Student: How can a nanobody grip exposed strands where greasy side chains lie among charged ones and backbone groups need hydrogen bonds? That is the problem on TraN, a conjugative transposon protein from Phocaeicola.

Target: LWETYHRKVVRRPSPSLHVKYADEPLLLNVEMKDFIHDGSTVNRPNNAQEIYLKELGSESPMLVHLIMKSLHKENKRKVKHIGCKRFGIQYLLKGIYVHNDLLYLHTEIKNQSNVPFDVDYITFKIVDKKVAKRTAIQEQVLFPLRAYNYAVRVAGKKSERTVFCLQKFTIPDGKQLVVEMNEKNGGRHQTFTVENEDLVQAETINELRVR

Starting nanobody: QVQLVESGGGLVQAGDSLRLSCAASGRIPDNYILAWFRQAPGKEREFVAAINWYLGMPYYADSVRGRFTISKDNAKNTVNLRMNSLKSEDTAIYYCAAMRNSPFINLSNRNGYAYWGQGTQVTVSS

Predicted starting complex, target first:
Amino acid sequence: LWETYHRKVVRRPSPSLHVKYADEPLLLNVEMKDFIHDGSTVNRPNNAQEIYLKELGSESPMLVHLIMKSLHKENKRKVKHIGCKRFGIQYLLKGIYVHNDLLYLHTEIKNQSNVPFDVDYITFKIVDKKVAKRTAIQEQVLFPLRAYNYAVRVAGKKSERTVFCLQKFTIPDGKQLVVEMNEKNGGRHQTFTVENEDLVQAETINELRVR
Amino acid sequence: QVQLVESGGGLVQAGDSLRLSCAASGRIPDNYILAWFRQAPGKEREFVAAINWYLGMPYYADSVRGRFTISKDNAKNTVNLRMNSLKSEDTAIYYCAAMRNSPFINLSNRNGYAYWGQGTQVTVSS
Repeated sequence: LWETYHRKVVRRPSPSLHVKYADEPLLLNVEMKDFIHDGSTVNRPNNAQEIYLKELGSESPMLVHLIMKSLHKENKRKVKHIGCKRFGIQYLLKGIYVHNDLLYLHTEIKNQSNVPFDVDYITFKIVDKKVAKRTAIQEQVLFPLRAYNYAVRVAGKKSERTVFCLQKFTIPDGKQLVVEMNEKNGGRHQTFTVENEDLVQAETINELRVR
Repeated sequence: QVQLVESGGGLVQAGDSLRLSCAASGRIPDNYILAWFRQAPGKEREFVAAINWYLGMPYYADSVRGRFTISKDNAKNTVNLRMNSLKSEDTAIYYCAAMRNSPFINLSNRNGYAYWGQGTQVTVSS
């Protein structure tokens, strides 16, 4: 769902916190004030923040960080059927969100064993459904632009959640998104697939709530 | 505008380890992918490993997975390739390359990379 929701007219509760961009970006020399509070007030980013917009589409880096942090904090399970559970490790896709030209994937690694899980790498690949088993195919790769709480180690009996920010895409007919997570110095690798049907049902972020 | 310079090549014995480094001369934009390729004598240049500059997330060719590690060093503005358990078939000129990140990139397509280094020779004797 890529369409922006029409803002509701009904009165909203006041959030306890307004988002403000730093006035002193040490390397950016930027002052920015932005009120992301039920969508009632939004200030434009400073000029230094706008330099980064090309790398994140039309979004400021501060707003992308805030979105990822809010998604992580809310910890909602919007997607319930996508993941992998093997070797005492569970790797889940909990939600897919869209804001402007960016997609956000909320993931979770649950380590149900006593042995820490060290992440070697995580890959996002677009692959053909027809040839997934038999031959080396020309895989197309997606690298996230940003991540929040990008965990490289999950202690025994613990969980870690990461929100990845990717450039907006849809999955062509006959293809699927494959997410793979490999263990460093081990074999507890995880993989799951995402279909275009799940991707296009991404939740549109129309209002941000900061707590 | 990025200039890439590889270093760390040399002659080693099978089973040895070697570390290659790719130094960038300018600021690497956040939305860039750096990669290592290699070219053995008489063969086409082939993909080895890639890393997105901002997050440090790697990707590996099947032939090197588990033996090679790609990493970055922000302070030195470098991308490194640690090569363990080297085999004679790893003998090649190793090239550093860079391209802009975009959806659906083909990491093995040499034509997608806008910047290339001059290469460093790795020779693995049996």

Tutor: It has to compensate for the water it displaces. All structures and outcomes here are predictions, with no measurements behind them. Numbering is sequential along each chain, not an antibody scheme, and residues are the binder's unless assigned to TraN. Each step is built on and compared with the best design so far.

Student: Do histidine in place of Arg27 and serine in place of Asn52 improve affinity?

Tutor: Yes, predicted affinity improves, and both swaps carry forward. In CDR1, position 27 loses only glancing contacts. In CDR2, Ser52 still rests against TraN's Phe143 but gives up a hydrogen bond to its Pro144 backbone, while Leu55 gains TraN's Leu145. Perhaps the smaller serine lets the loop settle, though neither swap is isolated.

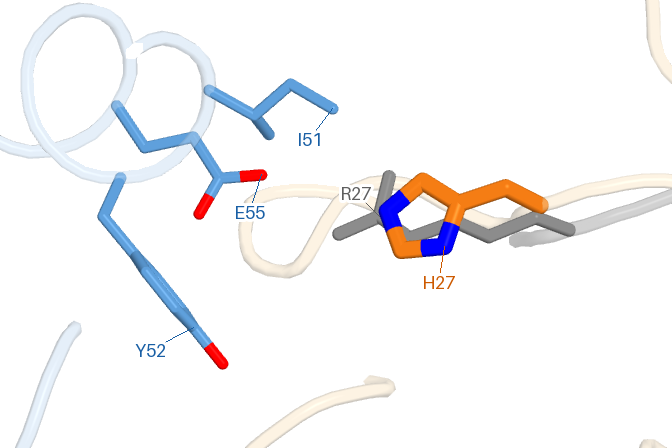
Histidine in place of Arg27 near TraN's Tyr52 and Glu55, with the old side chain gray, the new orange and target residues blue. Only one of the repeated predictions is pictured each time, with dashes for its possible hydrogen bonds; the description keeps to bonds found in a majority of the models.

Student: Is arginine in place of Ser52, with aspartate in place of Tyr54, a downgrade?

Tutor: Yes, a large predicted downgrade, with no reliable binding arrangement. Arginine may crowd TraN's Phe143, and aspartate removes the ring that lay against TraN's Arg146.

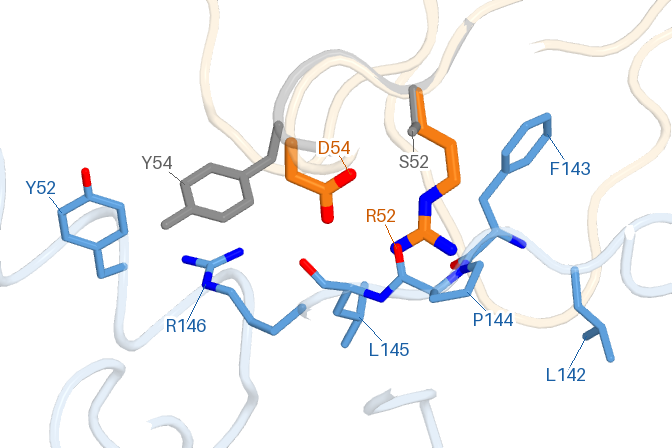
Arginine in place of Ser52 and aspartate in place of Tyr54, near TraN's Phe143 and Arg146.

Student: With leucine in place of Asp30 and serine in place of Met57, is the binder less sticky?

Tutor: Yes, far less sticky in the prediction, and its placement is uncertain. Leucine cannot keep Asp30's salt bridge to TraN's Arg146, and serine seems too short to replace methionine among TraN's Ile122, Phe124, Pro144, Tyr150 and Phe164.

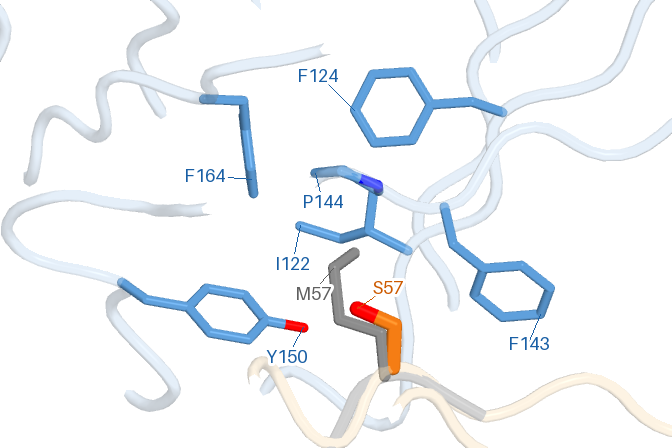
Serine in place of Met57, near TraN's Ile122, Tyr150 and Phe164.

Student: What affinity change is expected from tryptophan in place of Asn101 and arginine in place of Ser108?

Tutor: A large decrease, without a convincing complex. In CDR3, Asn101 hydrogen-bonds to the backbone of TraN's Phe143, where tryptophan may not fit. Ser108 has no stable contact to lose, but arginine could also interfere.

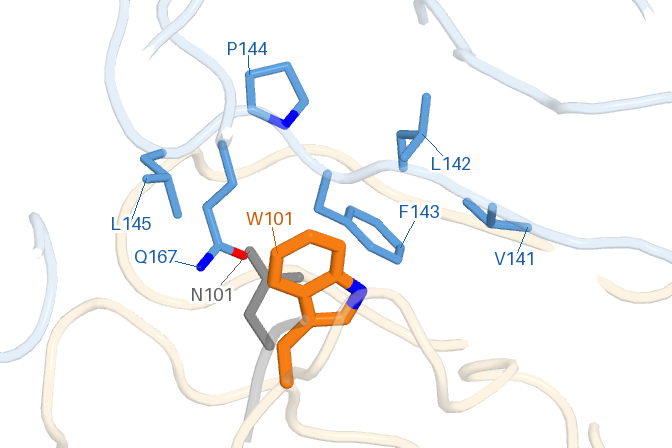
Tryptophan in place of Asn101, near TraN's Phe143 and Leu145.

Student: Do leucine in place of Ile33 and valine in place of Ser108 improve affinity?

Tutor: No, computed affinity drops. Leu33 still meets TraN's Phe143, and Val108 gains its Ala136 and Ile137. However, Phe104 leaves TraN's Leu142, and Ile105 loses both TraN's Phe143 and a backbone hydrogen bond to its Val141, suggesting that CDR3 is pulled out of position.

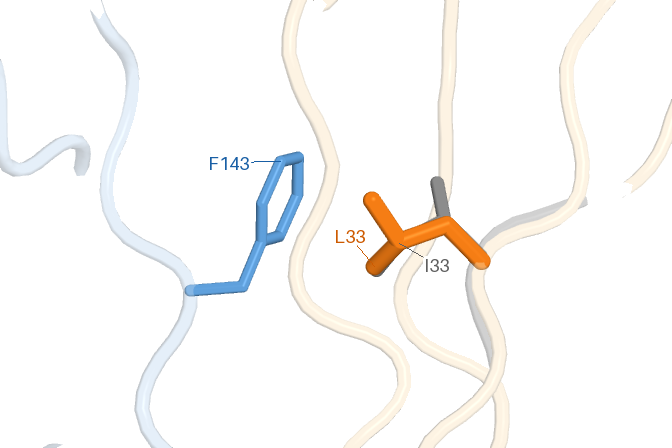
Leucine in place of Ile33, beside TraN's Phe143.

Student: Would tryptophan in place of Ile33 and glutamine in place of Tyr54 count as a downgrade?

Tutor: Yes, a severe one as modelled, with no trustworthy docking. Tryptophan may be too bulky beside TraN's Phe143, while glutamine offers no aromatic face to its Arg146.

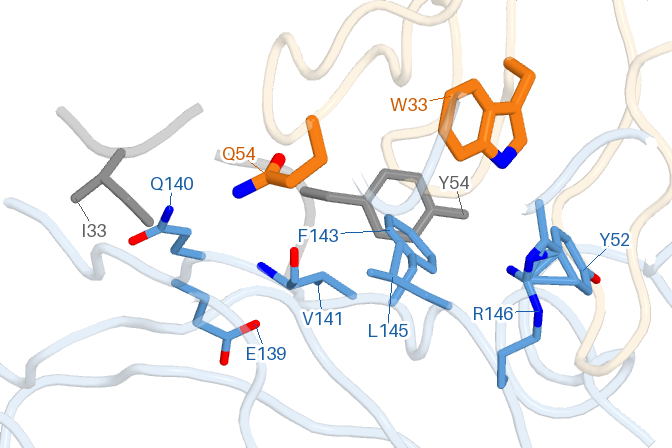
Glutamine in place of Tyr54 and tryptophan in place of Ile33, near TraN's Phe143 and Arg146.

Student: Do phenylalanine in place of Tyr54 and methionine in place of Leu55 make it less sticky?

Tutor: Yes, it is predicted to be less sticky. Phe54 keeps TraN's Arg146, and Met55 keeps TraN's Pro144 through Ala147 while adding its Phe164. These contacts don't explain the decline.

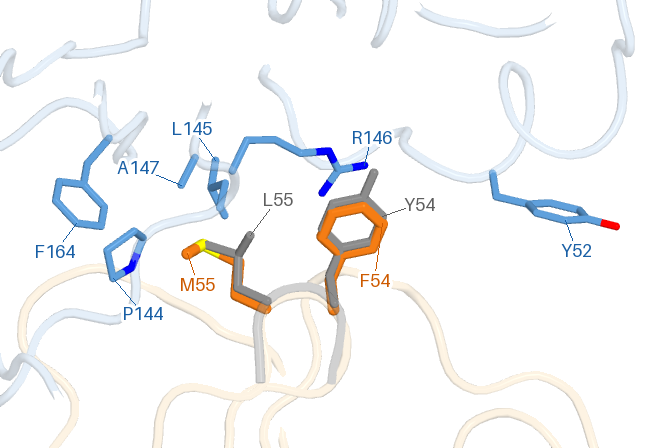
Methionine in place of Leu55 and phenylalanine in place of Tyr54, near TraN's Arg146 and Phe164.

Student: What is expected from glycine in place of Asn31 and alanine in place of Phe104?

Tutor: An increase in predicted affinity, so both swaps stay. Gly31 only grazes TraN's Glu55, which asparagine leaned on. Ala104 keeps TraN's Gln140 but sheds its Ile126, Leu142, Phe169 and Pro172. Smaller residues might relieve strain, but the contacts alone don't account for the gain.

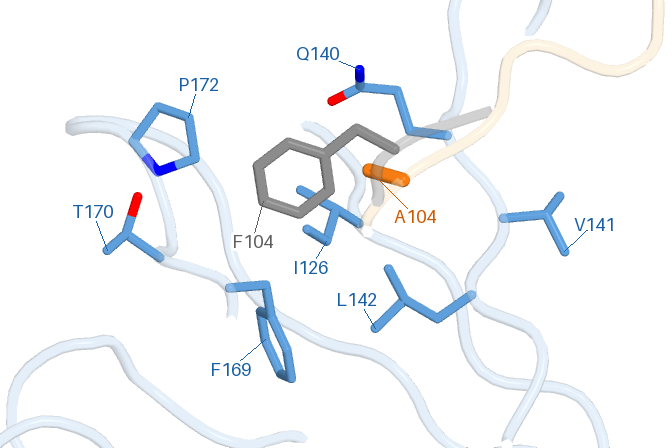
Alanine in place of Phe104, near TraN's Ile126, Gln140 and Phe169.

Student: Does affinity improve with lysine in place of Pro58 and phenylalanine in place of Tyr59?

Tutor: No, modelled affinity is about steady, and neither is kept. Lys58 merely brushes TraN's Tyr121, where proline rested. Phe59 loses the hydrogen bond to TraN's Glu139 but still covers its Thr123, Lys125 and Val141, so the ring may matter more than the hydroxyl.

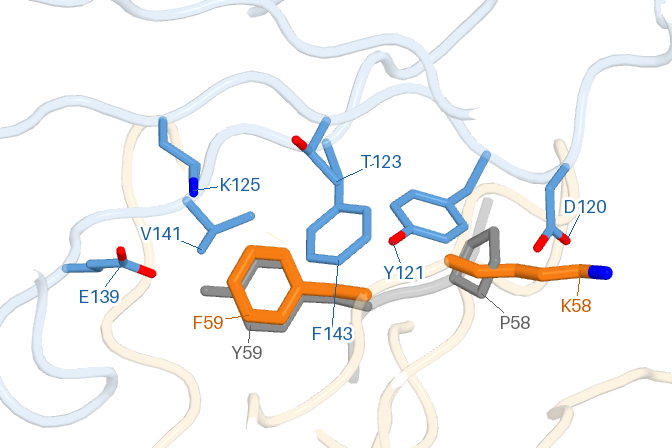
Phenylalanine in place of Tyr59 and lysine in place of Pro58, near TraN's Tyr121 and Glu139.

Student: Is isoleucine in place of Met57, with tyrosine in place of Ala104, a downgrade?

Tutor: Yes, a large computed downgrade. Ile57 retains only TraN's Pro144, losing its Ile122, Tyr150 and Phe164, probably because the branched chain lacks reach. Tyr104 gains TraN's Ile126 and Phe169 and a hydrogen bond to its Thr170 backbone, yet these additions don't rescue the pair.

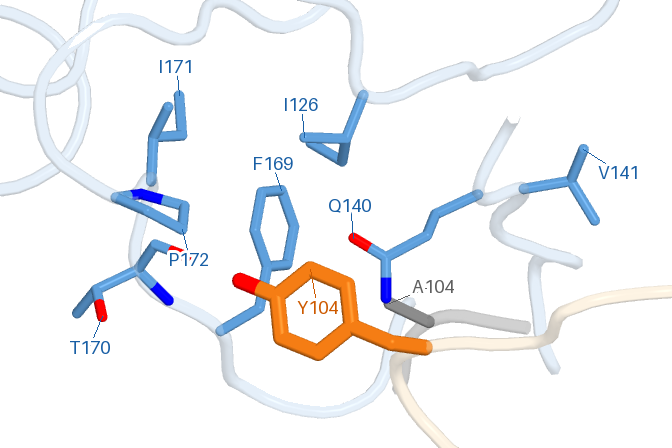
Tyrosine in place of Ala104, near TraN's Ile126, Phe169 and Thr170.

Student: Is it less sticky with arginine in place of both His27 and Ser52?

Tutor: Yes, much less sticky by prediction, with no dependable fit. His27 has no lasting contact, whereas Ser52 sits against TraN's Phe143. Both variants carrying Arg52 fare badly, which suggests limited room there.

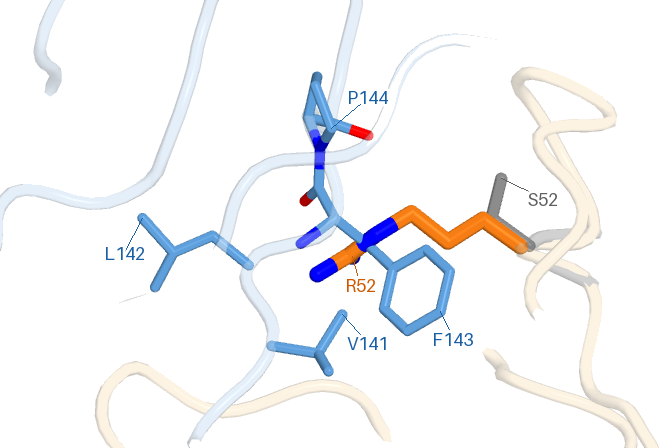
Arginine in place of Ser52, near TraN's Phe143 and Pro144.

Student: What affinity change is expected from arginine in place of His27 and lysine in place of Arg100?

Tutor: None to speak of, so neither carries forward. Lys100 loses arginine's contact with TraN's Lys54, while Gly31's backbone gains a hydrogen bond to TraN's Glu55. Arg27 makes no stable contact and seems tolerated, adding to the suspicion of Arg52.

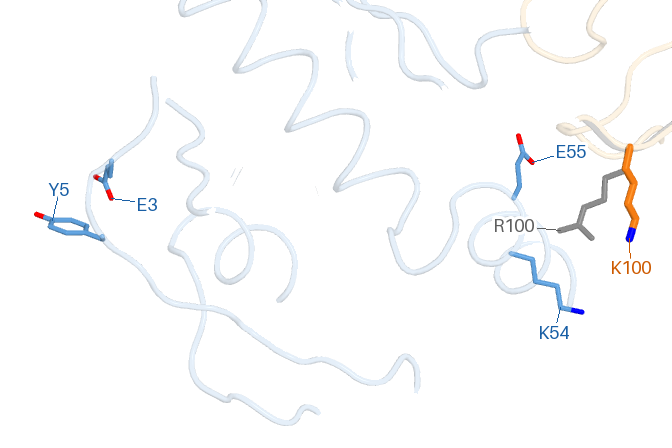
Lysine in place of Arg100, near TraN's Lys54 and Glu55.

Student: Do phenylalanine in place of Arg100 and tryptophan in place of Tyr115 improve affinity?

Tutor: No, predicted affinity drops sharply. The binder shifts, and position 100 trades TraN's Lys54 for its Glu55, plausibly a poor partner for a greasy ring. Neither residue at 115 steadily touches the target.

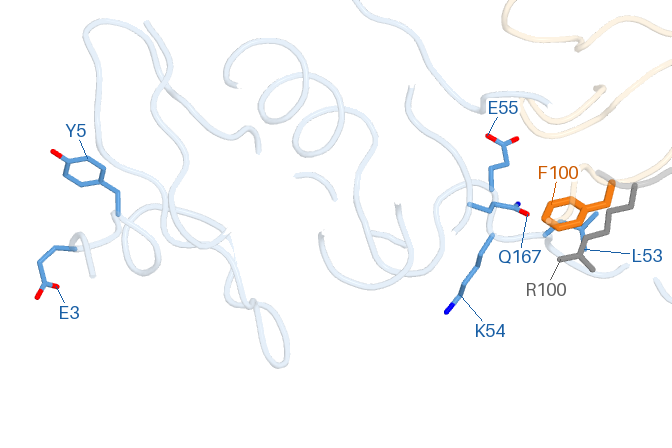
Phenylalanine in place of Arg100, near TraN's Lys54 and Glu55.

Student: Is threonine in place of Ser102, with tryptophan in place of Tyr115, a downgrade?

Tutor: No, essentially a lateral move in the prediction, and not adopted. Position 102 still skims TraN's Gln167, and Trp115 has no steady partner. Its tolerance here points toward Phe100 as the previous step's problem.

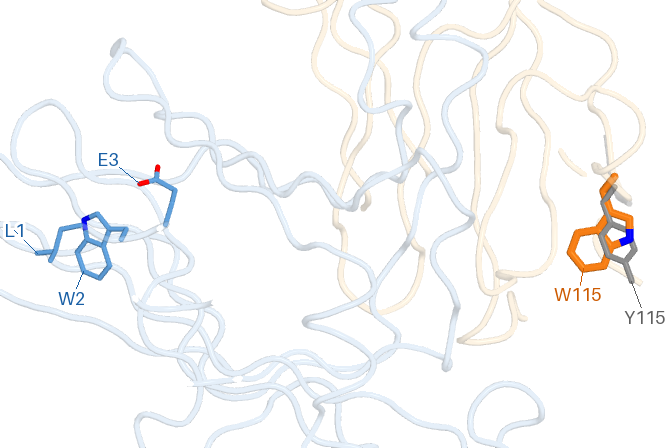
Tryptophan in place of Tyr115, with TraN's Leu1, Trp2 and Glu3.

Student: With leucine in place of Ala50 and tyrosine in place of Ile105, does stickiness fall?

Tutor: Yes, modelled stickiness falls greatly. Leu50 makes fuller contact with TraN's Phe143, but Tyr105 loses that ring and the backbone hydrogen bond to TraN's Val141, which Leu107 also leaves. Despite new hydrogen bonds elsewhere, the added bulk appears to unseat CDR3.

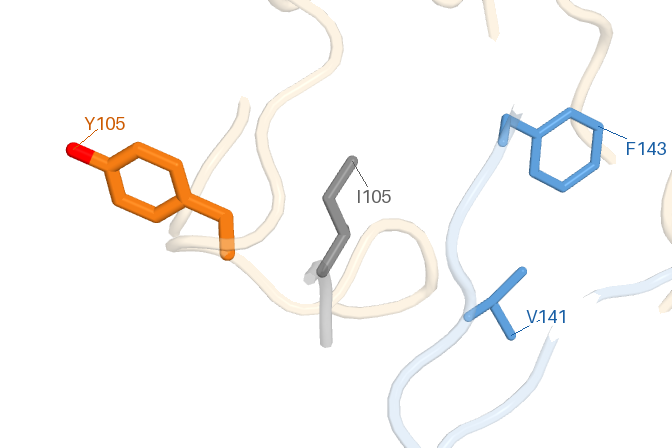
Tyrosine in place of Ile105, near TraN's Val141 and Phe143.

Student: What is expected from glutamine in place of Leu55 and aspartate in place of Asn101?

Tutor: A large decrease in computed affinity, with no credible placement. Glutamine puts a polar group where leucine lies along TraN's Pro144 through Ala147. Aspartate lacks asparagine's hydrogen-bond donor, which could break the link to TraN's Phe143 backbone.

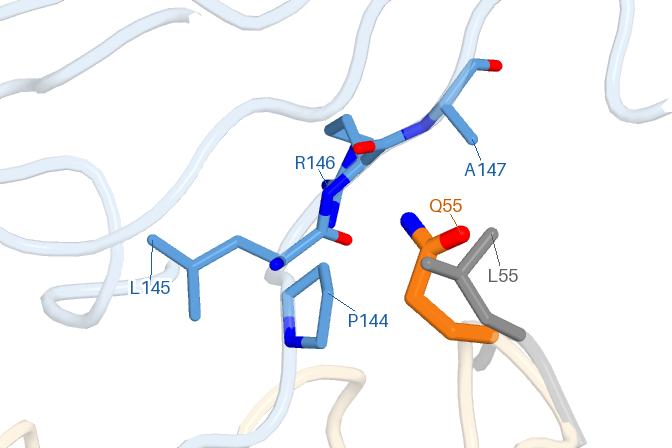
Glutamine in place of Leu55, near TraN's Pro144 through Ala147.

Student: Which design is best overall?

Tutor: The one carrying His27, Gly31, Ser52 and Ala104. It is predicted to bind far better than the start, with a confidently modelled interface.

Its sequence: QVQLVESGGGLVQAGDSLRLSCAASGHIPDGYILAWFRQAPGKEREFVAAISWYLGMPYYADSVRGRFTISKDNAKNTVNLRMNSLKSEDTAIYYCAAMRNSPAINLSNRNGYAYWGQGTQVTVSS

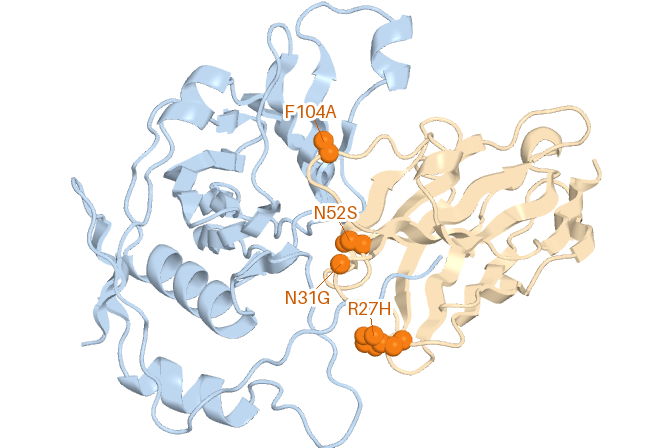
The final complex, with TraN pale blue, the binder pale orange and side chains that differ from the start as orange spheres.

Student: So what does this target want?

Tutor: The predictions favor hydrophobic cover along its strands: long, flexible Met57 reaching TraN's Tyr150 and Phe164, Leu55 along its Pro144 through Ala147, a ring at 59, and Ile33, Ile105 and Leu107 around TraN's Phe143. They favor keeping the hydrogen bonds from Asn101 and the Ile105 backbone to TraN's backbone, with acidic Asp30 and aromatic Tyr54 at TraN's Arg146.

Small residues appear to suit 31, 52 and 104. Because swaps come in pairs, individual roles remain inferences, but the predictions discourage bulk around TraN's Phe143, shorter side chains at 57, a greasy ring at 100, and new contacts that cost the backbone pairing with TraN's Val141.